The starting design is an antibody Fv directed at the glutaredoxin-like protein NrdH from Eubacteriales. Its heavy chain lies against a target helix and nearby loops, while its light chain follows the loop after that helix.

Target sequence: MEKVIVYTSNSCTYCTAVKNYLKQNDVEFEERNVSKPEYRKELINLGFMSVPVLKIGDEVIKGFDINAINNSLGL

Starting design: VH: EVQLQQSGAELVKPGSSVKISCKTSGDTFTDYFMNWVKQSHGKSLEWIGNIDPEDGETRYNQKFKGKATLTVDKSSSTAYIQLNSLTSEDSAVYYCARMPLIDAPNSTQAMDYWGQGTTLTVSS VL: DIVMTQSPASLSASVGDTVTITCRASEFIQFRLTWYQQKQGGSPQLLVYAASNLGDAVPSRFSGSGSGTQFSLKINRLQPEDFGTYYCQHTFELPLAFGGGTKLEIK

The two are predicted to dock like this:
């Protein structure tokens, strides 16, 4: 299974929804909360001003896009 | 009271450069991205780019790469835009507008305060 | 790049009317849609953020709605001070982009 990174923030309903979806499907992931400046820079360098964003291997998925997540993970 | 105060109107010749300033008062300069926006003909708004005032990292709309250079001076809480190789198509009102960092508590993720605008006229 | 399509380009209405302005994003932007008001001679001012939250001191006769790609701004009981131009903007990804604006003229 590809490495899964989820960029989040503290007050993010869709971030919680993404994390719950991954947990329900037994997908391990690393959470990178953008309250830390280094993770904020990573997010912006990927081209985003919003969370959630997932990085699955080399693929970047913006927002809680279930179809894109399923396709990337083979769910 | 938060204020973004821009430098005054500019009348310049084609081919020259101009530098517009935007000074922040009433809040912490480094807690906000500074965005620059072009308004042509009193209607369309175009995002030029932004700058993180903490480390000076910039992001540009590809349309404005090479045209615009964004900088900051943290010690004076001032952001700058330099516009190069000016033509009549660069005549517009230029705004600075701040946007909260993504992780700020209760972040609007919107341009919550704008400068008064700087009119640039490029004449032949 | 995400394109914001705003309609109508202009409208005229009377004091007391209810008007609705729409904004469509070419791609999914979740709820990252902002409305600005620009009165003649002034700068844009924050009106609605995150699709539906009113900015500071914004009257409750303004309301925003929508998510995904389709968004609306509604103004109830239109007042003379509501005259001006309204812009939508997404802040989901770079580059940021504005709609073309809607000029609201009072009859």

All structures here are predicted, and every verdict on binding is calculated from their interfaces rather than measured. Binder residues are labelled heavy or light and numbered sequentially along each chain.

Heavy Phe33 and Ile102 cover target Ile44 and Met49, and light Phe92 and Leu94 form backbone hydrogen bonds with target Met49 and Gly47. Salt bridges surround this core, joining heavy Asp103 to target Arg40, heavy Asp55 to target Lys41, and light Glu27 and Glu93 to target Lys62. This design is the initial baseline, meaning the best design so far.

The first variant is heavy Met99Gly + light Phe31Tyr. The methionine grazes target Met49, and the phenylalanine rests on target Tyr14. The pair is predicted to be harmful. No reliable pose emerges, so contacts cannot explain the loss, although glycine may loosen CDR-H3.

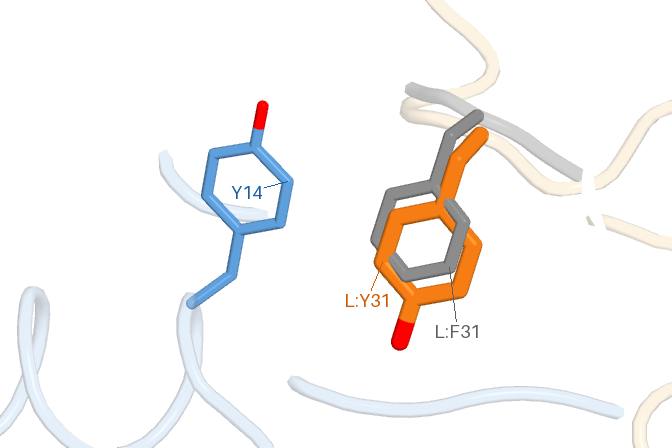
Light Phe31Tyr beside target Tyr14, with the old side chain gray, the new one orange and the target blue. The close-ups each come from a single predicted structure, whose polar contacts are dashed; the text goes by what most predictions agree on, which may be fewer bonds.

Heavy Asp55Thr + Ile102Tyr replaces the partner of target Lys41 and a side chain lying against target Val34, Ile44 and Met49. The calculation disfavors it and leaves its placement uncertain. Either the lost charge or the bulkier ring could be responsible.

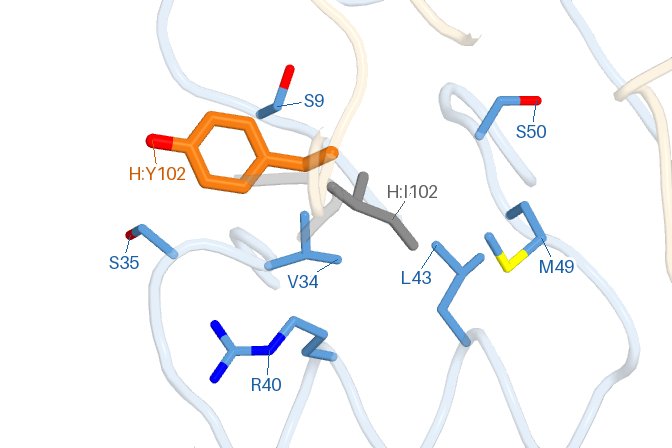
Heavy Ile102Tyr among target Val34, Arg40, Leu43 and Met49.

In heavy Asn50Glu + heavy Asp103Glu + light Thr91Asn, the original residues respectively brush target Met49, pair with target Arg40 and make a backbone hydrogen bond to target Ser50. This combination is predicted to be harmful. It has no dependable pose, so any cost of placing a charge near the nonpolar target Met49 remains conjecture.

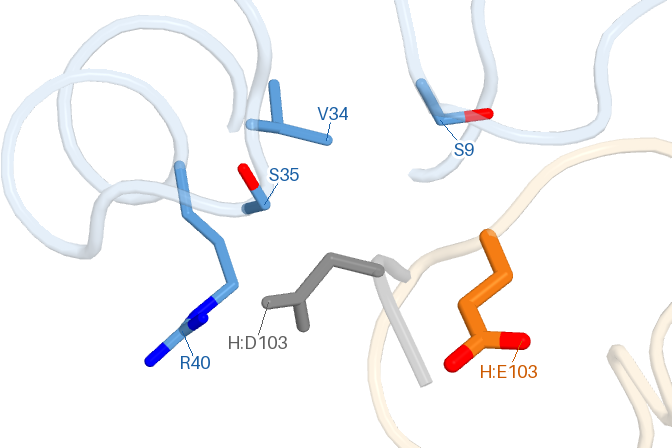
Heavy Asp103Glu near target Val34, Ser35 and Arg40, with the variant laid onto the earlier pose.

Heavy Arg59Trp + Gln109Tyr introduces two aromatic side chains. The arginine lies on target Ile44 and hydrogen-bonds to Asn45, while the glutamine bonds to the backbone of target Met49. The calculation strongly favors this variant, which becomes the baseline. Heavy Trp59 keeps the arginine's contacts, and heavy Tyr109 leans on target Ser50. Heavy Asp52 gains a salt bridge to target Arg40 and heavy Ile102 reaches target Leu43, although light Phe92 loses a hydrogen bond to target Ser50. Fuller packing may explain the gain, but neither replacement can be credited alone.

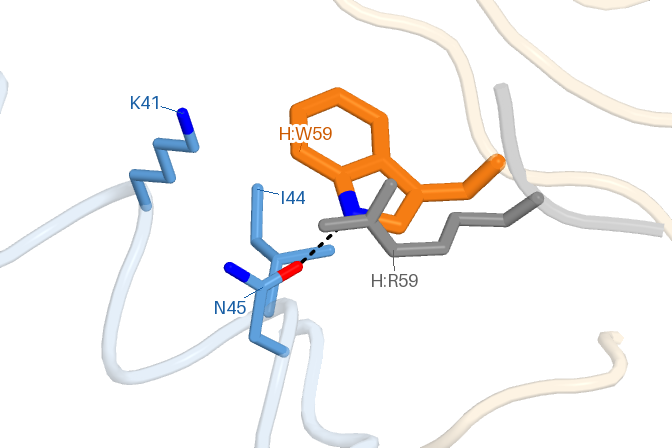
Heavy Arg59Trp with target Lys41, Ile44 and Asn45.

Heavy Ile102Ala + light Phe31Thr shortens an isoleucine touching target Val34, Leu43, Ile44, Met49 and Val51, and removes the ring against target Tyr14. The change is predicted to be harmful. The threonine still meets Tyr14, but the alanine only skims the target, suggesting that the hydrophobic patch is left underfilled.

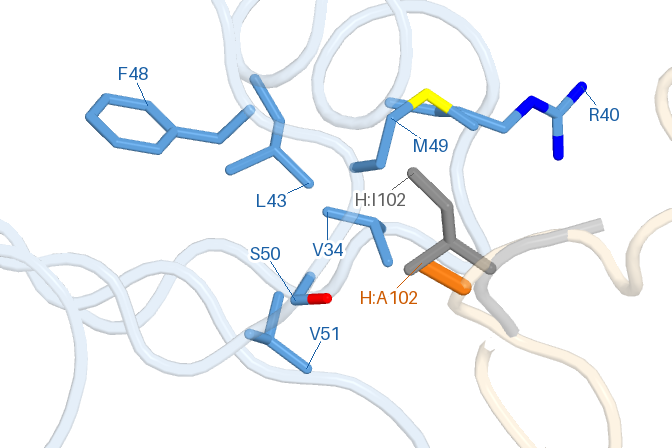
Heavy Ile102Ala facing target Val34, Leu43, Met49 and Val51.

Heavy Trp59Leu + light Leu94Val alters the ring at target Ile44 and Asn45 and the leucine at target Gly47 and Met49. It is predicted to be harmless but offers no gain, and the baseline stays. Heavy Leu59 covers target Ile44 and Met49, while light Val94 keeps the backbone bond to target Gly47. The hydrogen bond to Asn45 appears dispensable here.

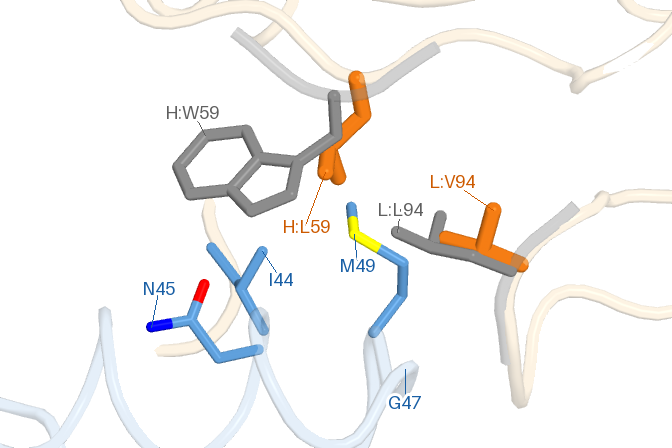
Light Leu94Val and heavy Trp59Leu around target Ile44, Asn45, Gly47 and Met49.

The next variant is heavy Met99Ile + heavy Tyr109Ser + light Arg32Lys + light Thr91Trp. The tyrosine and arginine engage target Ser50, the arginine also bonds to the target Val51 backbone, and the other two make glancing contact with that loop. The set is strongly disfavored by the calculation. Without a trustworthy pose, lost contacts cannot be distinguished from crowding by tryptophan.

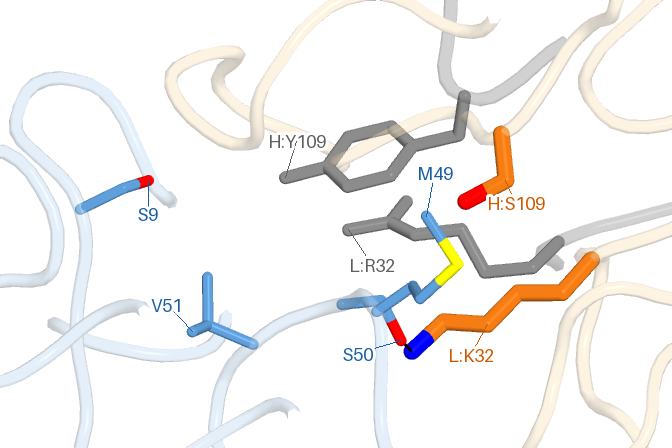
Light Arg32Lys and heavy Tyr109Ser near target Met49, Ser50 and Val51.

Of the residues replaced in heavy Glu54Asp + Trp59Arg + Pro100Val, only the tryptophan steadily touches the target, at Ile44 and Asn45. The calculation disfavors the variant. The arginine preserves those contacts and the aspartate reaches target Lys41, but the pose shifts. Heavy Glu57 loses its salt bridge to target Lys41, and heavy Ile102 leaves target Val34 and Leu43, which may account for the decline.

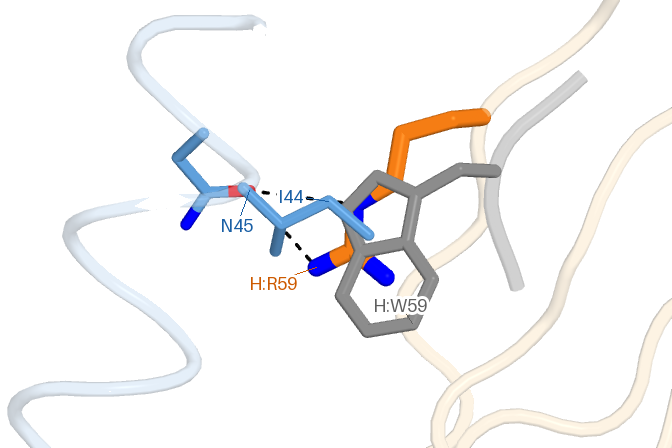
Heavy Trp59Arg beside target Ile44 and Asn45.

Heavy Trp59Tyr + Asp103Asn changes the same tryptophan and neutralizes the partner of target Arg40. Together they are predicted to be harmful. The tyrosine retains target Ile44 but not Asn45, and the asparagine offers target Arg40 only a hydrogen bond. The salt bridge from heavy Glu57 also disappears, so weaker charge pairing is a plausible cause.

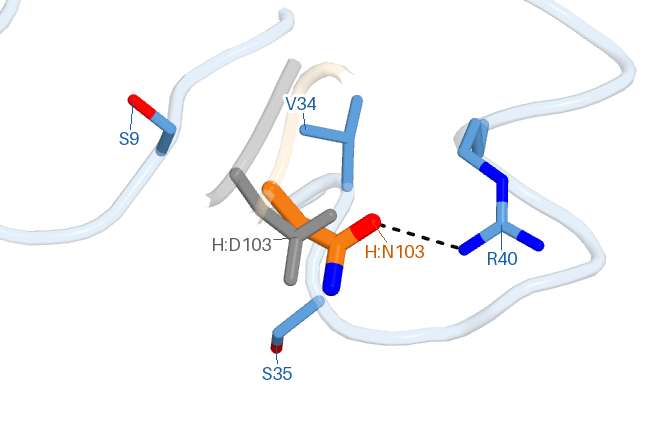
Heavy Asp103Asn with target Ser9, Val34, Ser35 and Arg40.

In heavy Glu57Phe + light Gln30Met + light Phe92Pro, the glutamate originally pairs with target Lys41, the glutamine meets target Tyr14, and the phenylalanine contacts target Phe48, Ser50 and Lys62. The calculation strongly disfavors this set. Heavy Phe57 lies along the helix without a salt bridge, and light Met30 has no lasting contact. Light Pro92 keeps the backbone bond to target Met49 but loses Phe48 and Lys62. These losses probably outweigh the added packing.

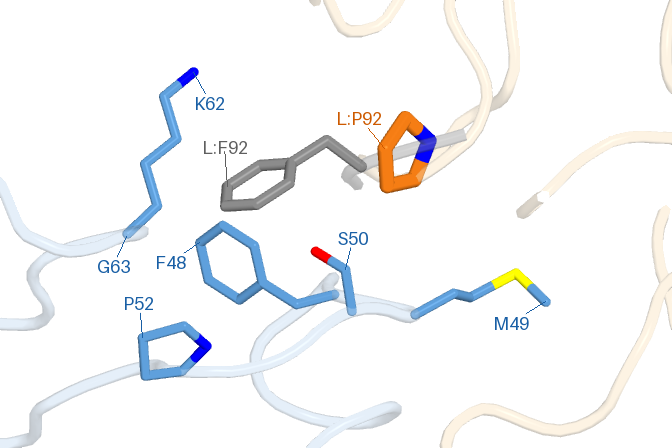
Light Phe92Pro against target Phe48, Met49, Ser50 and Lys62.

Heavy Asp52Glu + light Leu94Ile lengthens an acid paired with target Arg40 and reshapes the side chain on target Gly47 and Met49. The pair is predicted to be helpful and is carried forward. The salt bridge and the backbone bond to Gly47 persist, and light Leu96 now joins light Ile94 against target Met49. A closer fit around that methionine may contribute.

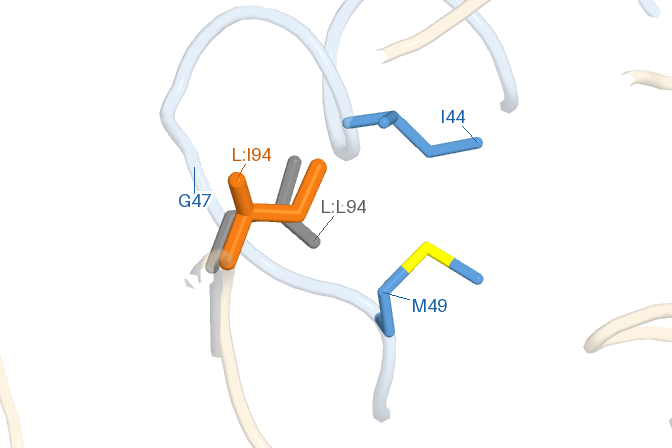
Light Leu94Ile near target Ile44, Gly47 and Met49.

Heavy Ala104Ile + Pro105Asp + Ser107Phe changes three CDR-H3 residues that lack stable target contacts. The calculation favors the variant, making it the baseline. In a shifted pose, heavy Ile104 meets target Ser35, and the backbone of heavy Asp105 hydrogen-bonds with target Ser9, Asn10 and Ser11. Heavy Phe107 settles among target Val34, Arg40, Leu43, Met49, Ser50 and Val51, much of the patch earlier covered by heavy Ile102. Heavy Glu52 switches from target Arg40 to Lys41. The loop likely benefits from combining a hydrophobic anchor with backbone pairing.

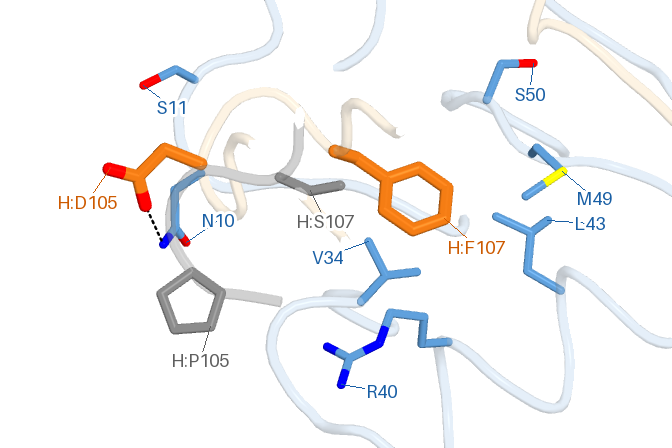
Heavy Ser107Phe and Pro105Asp with target Asn10, Ser11, Val34, Leu43 and Met49, the old binder laid onto the new pose.

Light Arg32Tyr + Leu96Phe replaces an arginine resting on target Ser50 and a leucine that now only grazes target Met49. It is predicted to be very harmful. The tyrosine keeps Ser50 and bonds to the target Val51 backbone, and the phenylalanine presses on Met49, but light Phe92 loses its backbone bond to that methionine. The larger ring at light position 96 may push the two backbones apart.

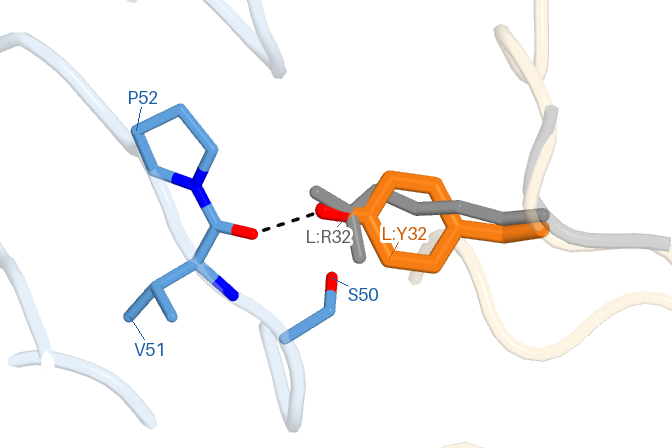
Light Arg32Tyr beside target Ser50, Val51 and Pro52, the old binder laid onto the new pose.

Light Glu27Ser + Glu93Ser removes both acids paired with target Lys62, the second of which also touches target Phe48. This variant is strongly disfavored by the calculation. No well-defined pose results, consistent with at least one of these acids helping to position the light chain.

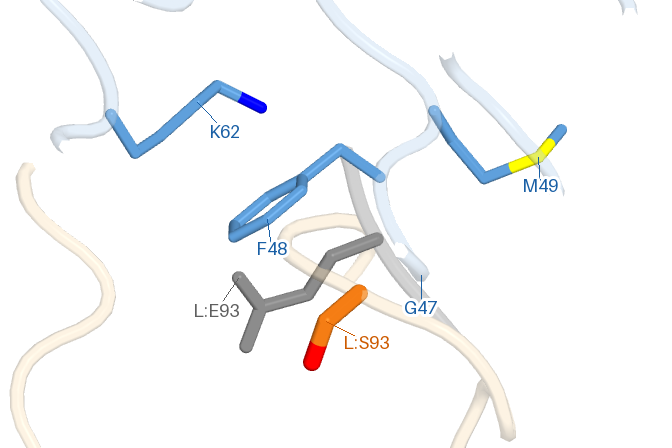
Light Glu93Ser near target Gly47, Phe48, Met49 and Lys62.

Another variant combines heavy Phe33Leu + heavy Trp59Arg + heavy Asn106Phe + light Arg32Tyr. Beforehand, the phenylalanine covers target Ile44 and Met49, the tryptophan touches Ile44, the asparagine brushes Ser9 and Ser11, and the arginine meets Ser50. The combination is predicted to be helpful and becomes the baseline. Heavy Arg59 restores the hydrogen bond to target Asn45, heavy Phe106 rests on target Ser11, and light Tyr32 bonds to the target Val51 backbone. Heavy Leu33 makes little contact, but heavy Tyr109 reaches target Ile44 and light Leu96 closes on target Met49, perhaps compensating. Because light Tyr32 is tolerated here, light Leu96Phe is the likelier cause of the earlier loss, though neither is tested alone.

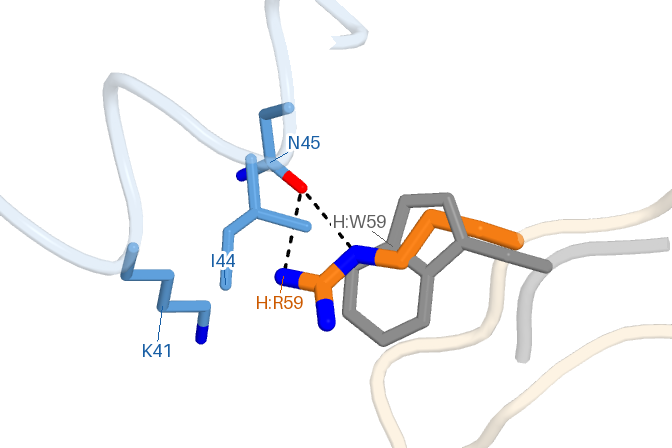
Heavy Trp59Arg with target Lys41, Ile44 and Asn45.

Heavy Phe106Asn + Phe107Leu + Tyr109Trp changes the rings that respectively contact target Ser11, fill the hydrophobic patch and cover target Ile44 and Met49. The calculation disfavors it. Neither the asparagine nor the leucine holds a contact, and heavy Asp105 loses its hydrogen bonds to target Ser9 and Asn10. The tryptophan reaches target Arg40, Leu43 and Met49, apparently without making up for the lost anchoring.

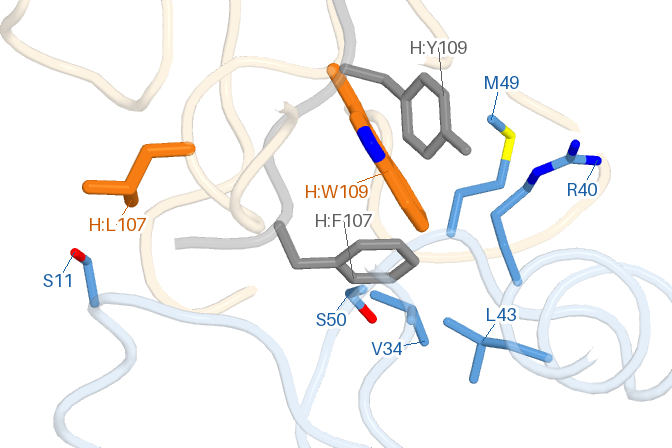
Heavy Phe107Leu and Tyr109Trp among target Val34, Arg40, Leu43 and Met49, the old binder laid onto the new pose.

The best design overall is the baseline established by heavy Phe33Leu + heavy Trp59Arg + heavy Asn106Phe + light Arg32Tyr, and the calculation favors it far above the start. It also carries heavy Glu52, Ile104, Asp105, Phe107 and Tyr109, and light Ile94.

Final design: VH: EVQLQQSGAELVKPGSSVKISCKTSGDTFTDYLMNWVKQSHGKSLEWIGNIEPEDGETRYNQKFKGKATLTVDKSSSTAYIQLNSLTSEDSAVYYCARMPLIDIDFFTYAMDYWGQGTTLTVSS VL: DIVMTQSPASLSASVGDTVTITCRASEFIQFYLTWYQQKQGGSPQLLVYAASNLGDAVPSRFSGSGSGTQFSLKINRLQPEDFGTYYCQHTFEIPLAFGGGTKLEIK

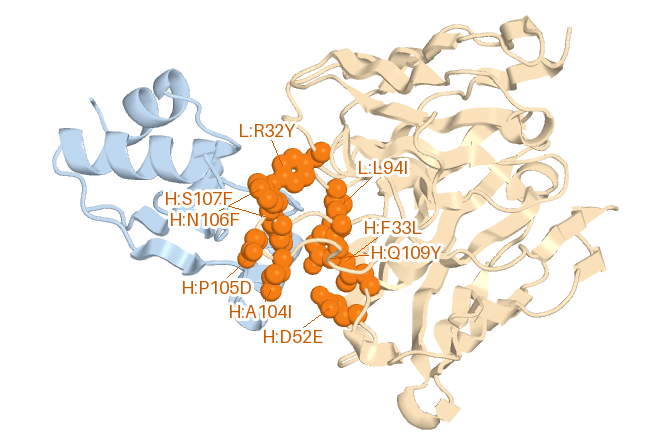
The final complex, with the target pale blue, the binder pale orange and side chains that differ from the start as orange spheres.

Against NrdH, the predictions favor a large hydrophobic side chain in the patch formed by target Val34, Leu43, Met49 and Val51, supplied first by heavy Ile102 and later by heavy Phe107. Around it, they favor backbone pairing from heavy Asp105 to target Ser9 through Ser11, and from light Phe92 and Ile94 to target Met49 and Gly47. Aromatic residues at heavy 106 and 109 and light 32 and 92 add packing, while acids at heavy 55 and light 27 and 93 meet target Lys41 and Lys62. Heavy position 59 is more permissive, accepting arginine, tryptophan or leucine against target Ile44 depending on context.

The predictions disfavor shrinking the hydrophobic anchor, neutralizing the acids that face the target's basic residues, and placing proline at light 92 or bulky rings at light 91 and 96. Every variant combines replacements, so these preferences for individual positions remain inferences.